Client: The target is an ArsR/SmtB family transcription factor from Photobacterium: MNTEQATTLFDSLSSGVRLDAWRLLVKAGFEGKVAGEMAREMDIAPNALSFHLKAMLHAGLVSVEQQGRFQRYRANIPVMMDLIAYLTENCCAGETDTECHPDKLSACCPDNRSKRN

The starting binder is a nanobody, numbered sequentially along its chain: QVQLVESGGGLVQAGGSLRLSCAASGADLSFLDMTWFRQAPGKEREFVAAVMAKSGSTTYLPSVKGRFTISRDNAKNTVYLQMSSLKPEDTAVYYCGGSEYVDDDDGDYEEYWGQGTQVTVSS

Predicted complex (target, then binder):
Amino acid sequence: MNTEQATTLFDSLSSGVRLDAWRLLVKAGFEGKVAGEMAREMDIAPNALSFHLKAMLHAGLVSVEQQGRFQRYRANIPVMMDLIAYLTENCCAGETDTECHPDKLSACCPDNRSKRN
Amino acid sequence: QVQLVESGGGLVQAGGSLRLSCAASGADLSFLDMTWFRQAPGKEREFVAAVMAKSGSTTYLPSVKGRFTISRDNAKNTVYLQMSSLKPEDTAVYYCGGSEYVDDDDGDYEEYWGQGTQVTVSS
């Protein structure tokens, strides 16, 4: 992943609607969710949500599967994990002998609360 | 057949105001989620505003929030877009859209579009 790819993902997520849609799809897991169902749950017009979902699709944040008349969307979890890895690569000035992972960052870098003392 | 007809477009000076109307026929507007979109030359269509049938809630494109107001008059089967503090970047063809769910299936919906009305904001 490079800076241009990362900024494309951030640009797409810089909308309250698109961020809410992303979180709803993460919660839906492997099943994903049909666009019309998402729109009803989010209380947003289906054609307005469709505009946002297409933007997220073009950015690579989601995938779509056509199921007859329905469009089923899923969160692209691998691309999000790649973005998090990109943001945290070489953390702590590269002073650890292990890769930094989101669930291990406190073991990799000092706790900011200890610095406030 | 559901028809949406926009009106009220035109030429206006920057800082001016304009009210767009979208009259519906062939459907009861009270059951439609109503939207406005716009398309500037050489650009993709972009969402502007929506008013929801069920909740009555409204949403706006951030760049127009506080300047544009969407409203509906169910008795006249019409939705409005009141535009104020207009800027040259608001120049576009404005399209009225509507959507309704087909039946008890939450995922299946119909959408309708008008032909558009031109808004031009001069400096």

Where does it sit?

Consultant: On a largely helical patch of the target that includes G36, R40, D43 to A48 and F51, with R69 and F70 alongside. All three CDRs and some framework residues take part. Nothing here is measured: the structures and every effect on binding are computed predictions.

Client: What is the net effect of the binder replacements Y101L and G107D?

Consultant: A predicted loss in binding. In CDR3, leucine keeps Y101's packing against target G36, R40 and P46 but loses its hydrogen bonds to the backbone of G36 and R40. D107 gains a salt bridge to target R40, yet sits near the like charge of target E37. Either replacement could be responsible, and neither is kept.

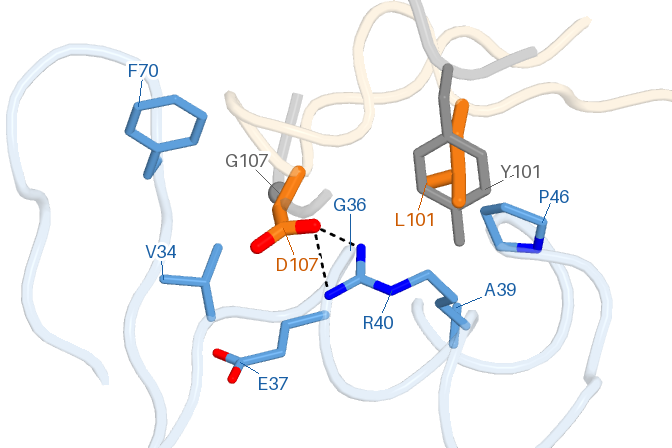
Y101L and G107D near target G36, E37, R40 and P46, with old side chains gray, new ones orange and target residues blue. Each close-up shows one of several predicted models, with close polar atoms joined by dashes; the text follows the consensus of the predictions, so the two can differ.

Client: What would you expect S55D with D105Y to do to binding?

Consultant: Probably nothing. CDR2's S55 gives up a hydrogen bond to target D43 and puts a negative charge beside it, while Y105 in CDR3 only grazes target R40. The first change looks unfavorable, but the pair shows no clear cost. The starting design stays.

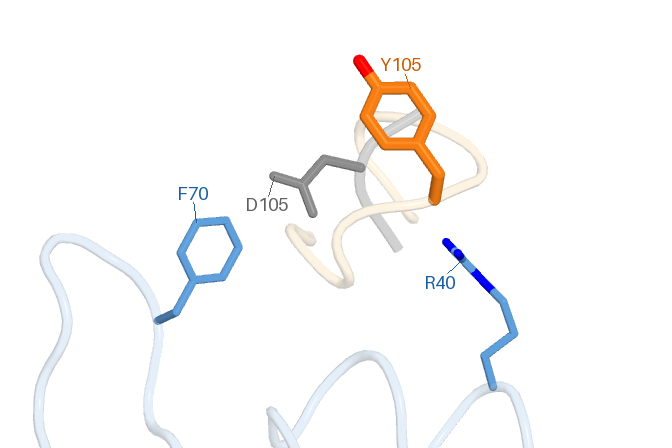
D105Y with target R40 and F70.

Client: Does E110R improve binding?

Consultant: No, it is predicted to be roughly neutral, and it is not kept. CDR3's E110 forms a salt bridge with target R69, whereas arginine has no lasting contact. That bridge appears dispensable.

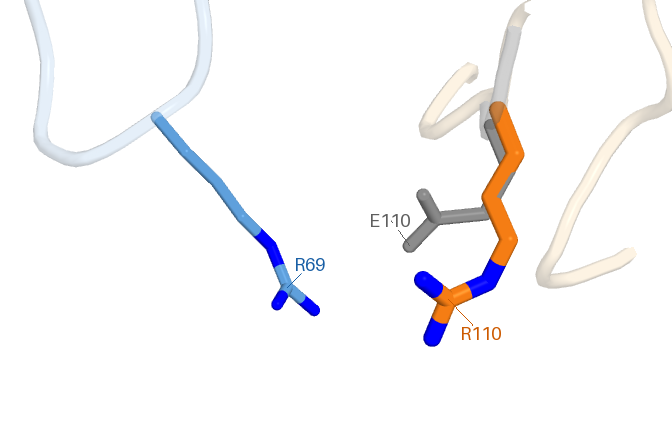
E110R with target R69.

Client: Does the E110A variant outperform the starting design?

Consultant: No, it is predicted to do far worse, with no reliable placement on the target. Losing the bridge to target R69 cannot be the whole reason, since arginine loses it too. A long, polar side chain may support the loop, but the contacts do not settle this.

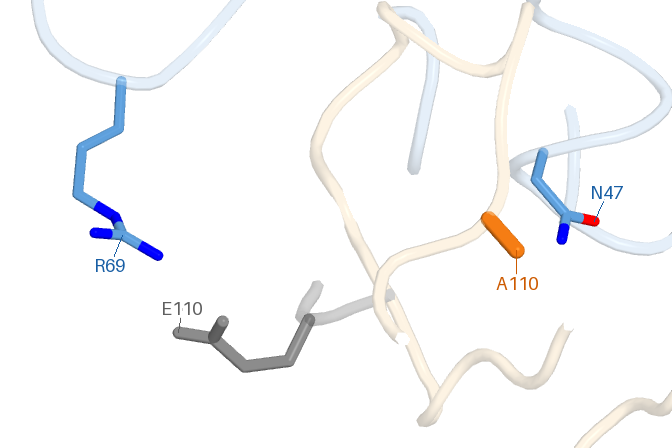
E110A, laid onto the earlier design's pose, with target N47 and R69.

Client: Is V102I with E111D a gain in affinity?

Consultant: Yes, predicted affinity improves, and this becomes the best design so far. Both are conservative CDR3 replacements. Position 102 has no stable target contact before or after, and 111 only brushes target N47 in either form. Elsewhere, binder F37 loses its packing on target F51, and binder K54 nears the like charge of target R40. These contacts do not explain the gain.

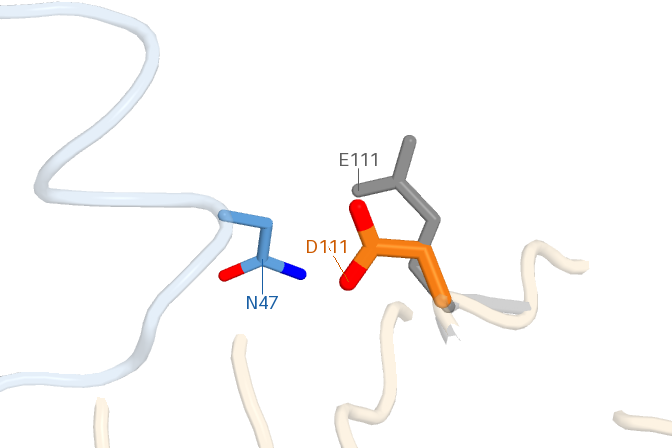
E111D with target N47.

Client: Is the variant with D33N and G97F a better binder than the best design so far?

Consultant: No, it is predicted to be a far poorer one, and its position becomes uncertain. CDR1's D33 rests against target A45 and P46, while G97, at the start of CDR3, lies just within reach of target N47. A phenyl ring may not fit there, although the lost charge at 33 could also matter.

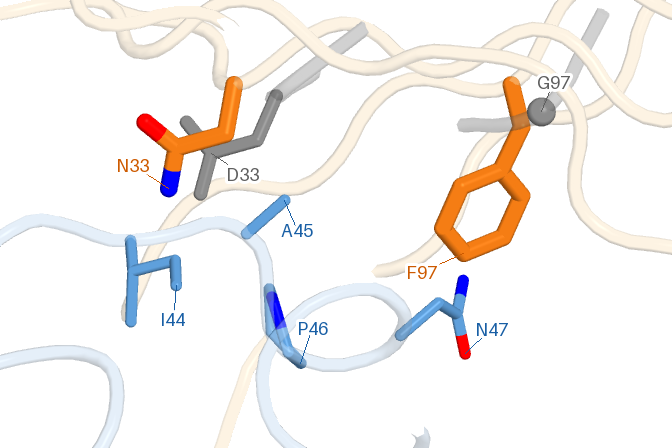
D33N and G97F with target A45, P46 and N47.

Client: What is the net effect of T35H with K54E?

Consultant: A large predicted loss, with no dependable bound arrangement. CDR1's T35 hydrogen-bonds to target N47 and packs against it, and histidine may be too bulky for that role. K54E in CDR2 should relieve the repulsion from target R40, but any benefit is hidden in this pair.

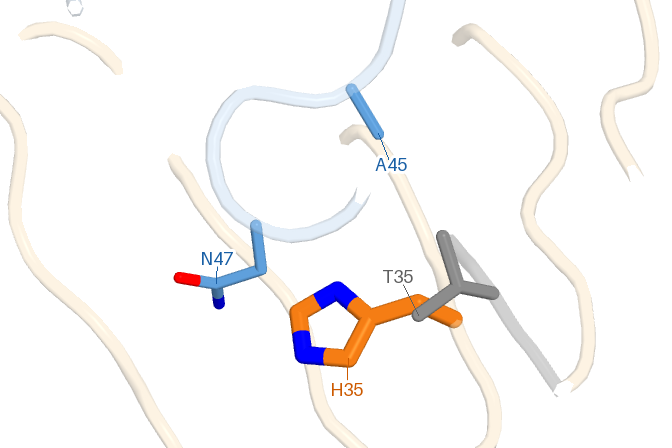
T35H with target A45 and N47.

Client: What would G97S and I102K do to the strength of binding?

Consultant: Probably weaken it, so both are dropped. S97 gains a hydrogen bond to target N47, as does binder S99, but framework W113 loses its packing on that residue. K102, like isoleucine, stays clear of the target. Extra hydrogen bonds need not help if they disturb packing, though the lysine could also be at fault.

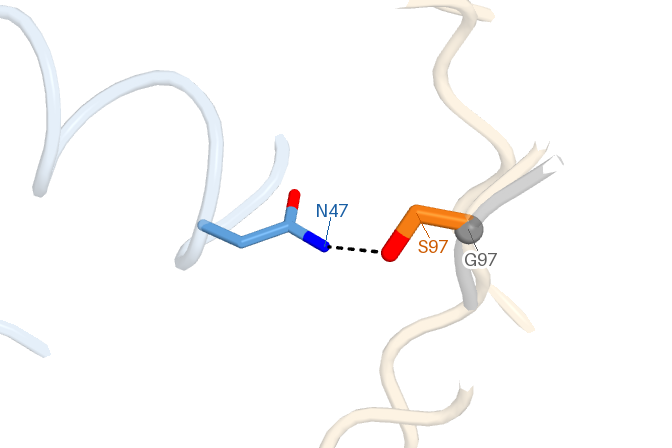
G97S with target N47.

Client: Does T35K alone improve binding?

Consultant: No, it makes predicted binding far worse, and the nanobody has no convincing placement. Here the damage traces to position 35. Together with the histidine variant, this suggests that the spot beside target N47 suits a small hydrogen-bonding side chain and has little room for more.

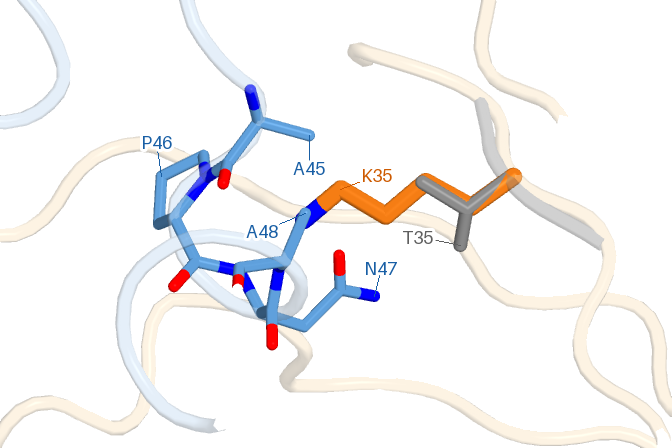
T35K, laid onto the earlier design's pose, with target A45, P46, N47 and A48.

Client: Does the variant with D106T and Y109S outperform the best design so far?

Consultant: No, it underperforms badly in the prediction, leaving the binding arrangement in doubt. In CDR3, D106 lies against target F70, and Y109 covers target G36 and P46. Serine cannot supply a ring's broad surface, which is a plausible cause, but D106T may contribute.

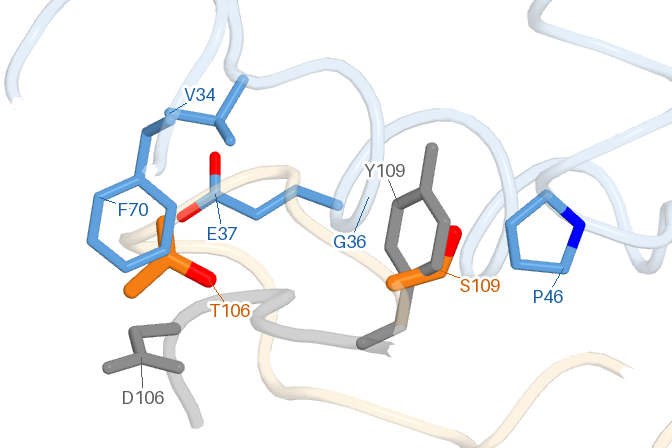
D106T and Y109S, laid onto the earlier design's pose, with target G36, P46 and F70.

Client: Is D33S a gain in affinity?

Consultant: No, it reduces predicted affinity. Serine still touches target A45 but no longer reaches P46. New contacts elsewhere, including a hydrogen bond from binder S99 to target N47, do not make up for the replacement. Aspartate's size or charge seems useful here, so it stays.

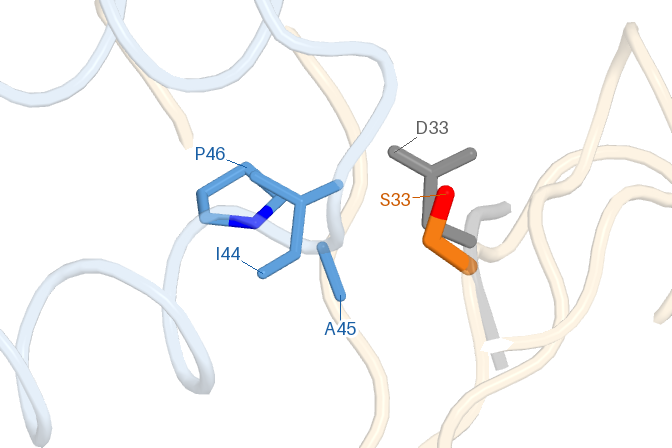
D33S with target I44, A45 and P46.

Client: Is the D104E version a better binder than the best design so far?

Consultant: Yes, it is predicted to be better, and it is carried forward. In CDR3, D104's salt bridge with target R40 gives way to packing and a backbone hydrogen bond with the same arginine. In the framework, F37 gains packing on target A48 and F51, and R45 on F51. Binder K54 also no longer sits close to target R40. The longer side chain may let the whole nanobody settle more comfortably.

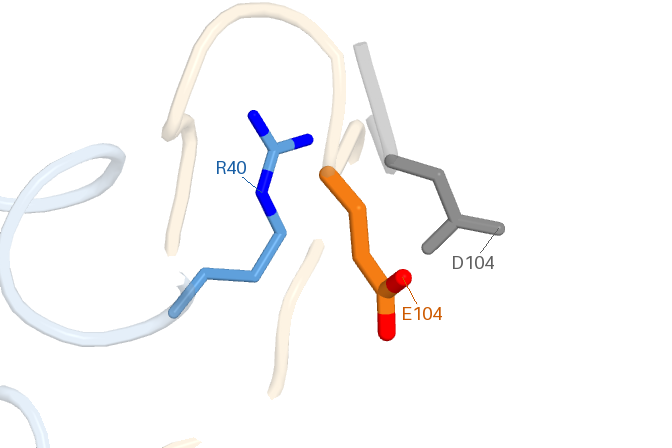
D104E with target R40.

Client: What is the net effect of adding M52A and D106E?

Consultant: A predicted gain, making this the best design so far. CDR2's M52 lies against target D43, I44 and A45, while alanine keeps only D43. E106 trades packing on target F70 for light contact with V34, E37 and F70. Binder E104 gains a salt bridge to target R40, and framework F47 reaches target F51, although some other contacts go and binder K54 nears R40 again. A shift in seating may explain the gain, but neither replacement can be credited alone.

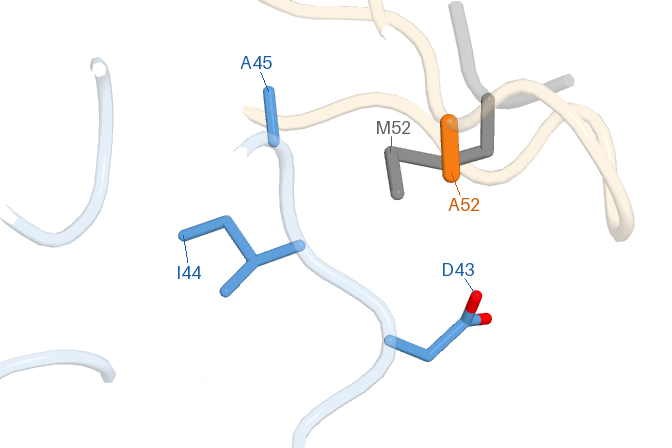
M52A with target D43, I44 and A45.

Client: What would you expect from S57K?

Consultant: Probably no change in binding. CDR2's S57 only skims target D43, and lysine skims target M42 and D43 without forming a salt bridge. It is not kept.

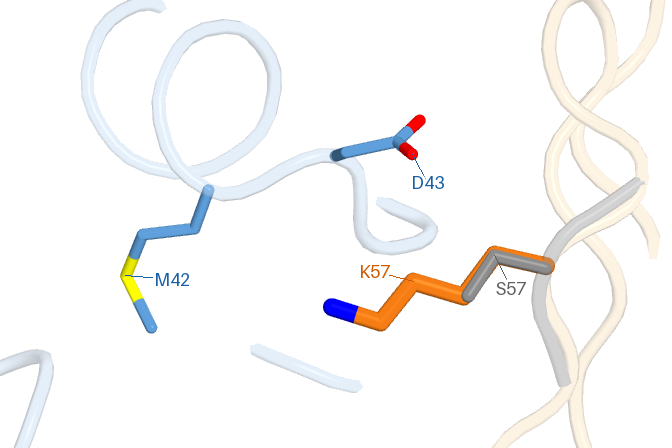
S57K with target M42 and D43.

Client: Does S57E improve binding?

Consultant: No, it is predicted to be about neutral, so serine stays. Glutamate has only glancing contact with target D43, and new packing of framework E46 on target F51 brings no clear benefit. With either charge tolerated, 57 seems peripheral.

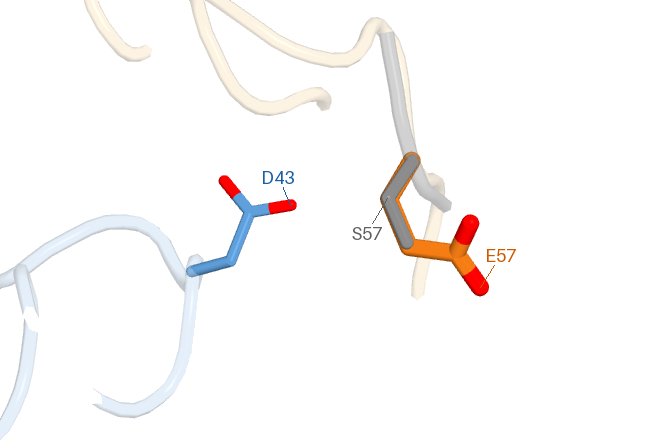
S57E with target D43.

Client: Does the S99F variant outperform the best design so far?

Consultant: No, it is predicted to fall far short, with no trustworthy pose. CDR3's S99 sits directly against target P46. A ring can pack well on proline, but this position probably lacks the space for one.

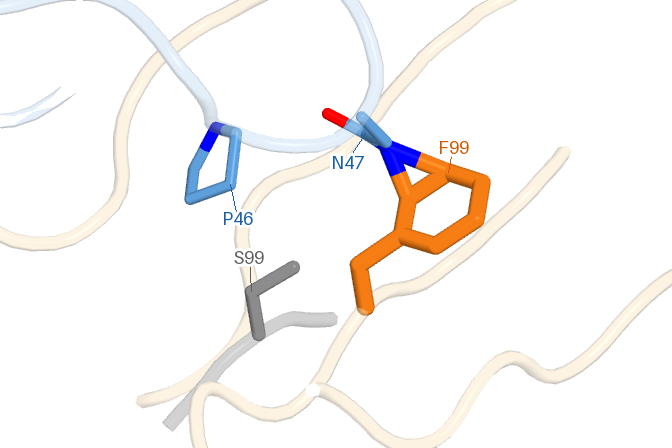
S99F with target P46 and N47.

Client: Is D28T with E110R a gain in affinity?

Consultant: No, predicted affinity is essentially unchanged, and neither is kept. Position 28 in CDR1 has no persistent target contact in either form. By this stage E110 has none either, and arginine adds none, which fits its earlier neutral result.

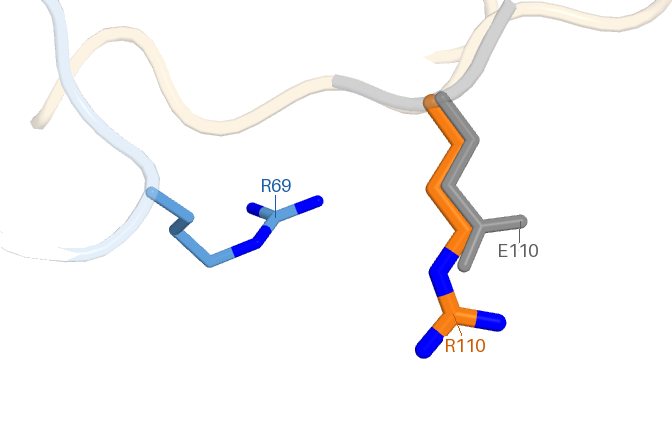
E110R with target R69.

Client: Which design is best overall?

Consultant: The one carrying M52A, V102I, D104E, D106E and E111D. It is predicted to bind far better than the start, with moderate confidence in the modelled interface. Its sequence is: QVQLVESGGGLVQAGGSLRLSCAASGADLSFLDMTWFRQAPGKEREFVAAVAAKSGSTTYLPSVKGRFTISRDNAKNTVYLQMSSLKPEDTAVYYCGGSEYIDEDEGDYEDYWGQGTQVTVSS

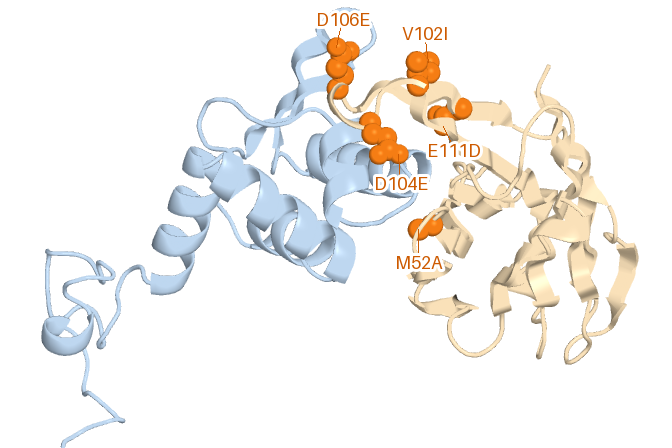
The final complex, with the target pale blue, the binder pale orange and side chains that differ from the start as orange spheres.

Client: What does this target want from a binder?

Consultant: The predictions favor a close fit around target A45, P46 and N47. That means aspartate at binder position 33, a small hydrogen-bonding threonine at 35 and a small serine at 99. Tyrosines at 101 and 109 cover target G36 and P46, with Y101 also hydrogen-bonding to the backbone, though each is replaced only as part of a pair. The framework aromatics F37, F47 and W113 pack on target N47, A48 and F51.

Around that core, the predictions favor acidic side chains facing the target's arginines: glutamate rather than aspartate at 104 for R40, with the unvaried D108 pairing with R69. Alanine suffices at 52 alongside E106, and position 57 accepts either charge.

They argue against bulk at 35 and 99, and possibly 97, and against serine at 33 and probably 109. Alanine at 110 is also best avoided, even though that position's salt bridge appears dispensable.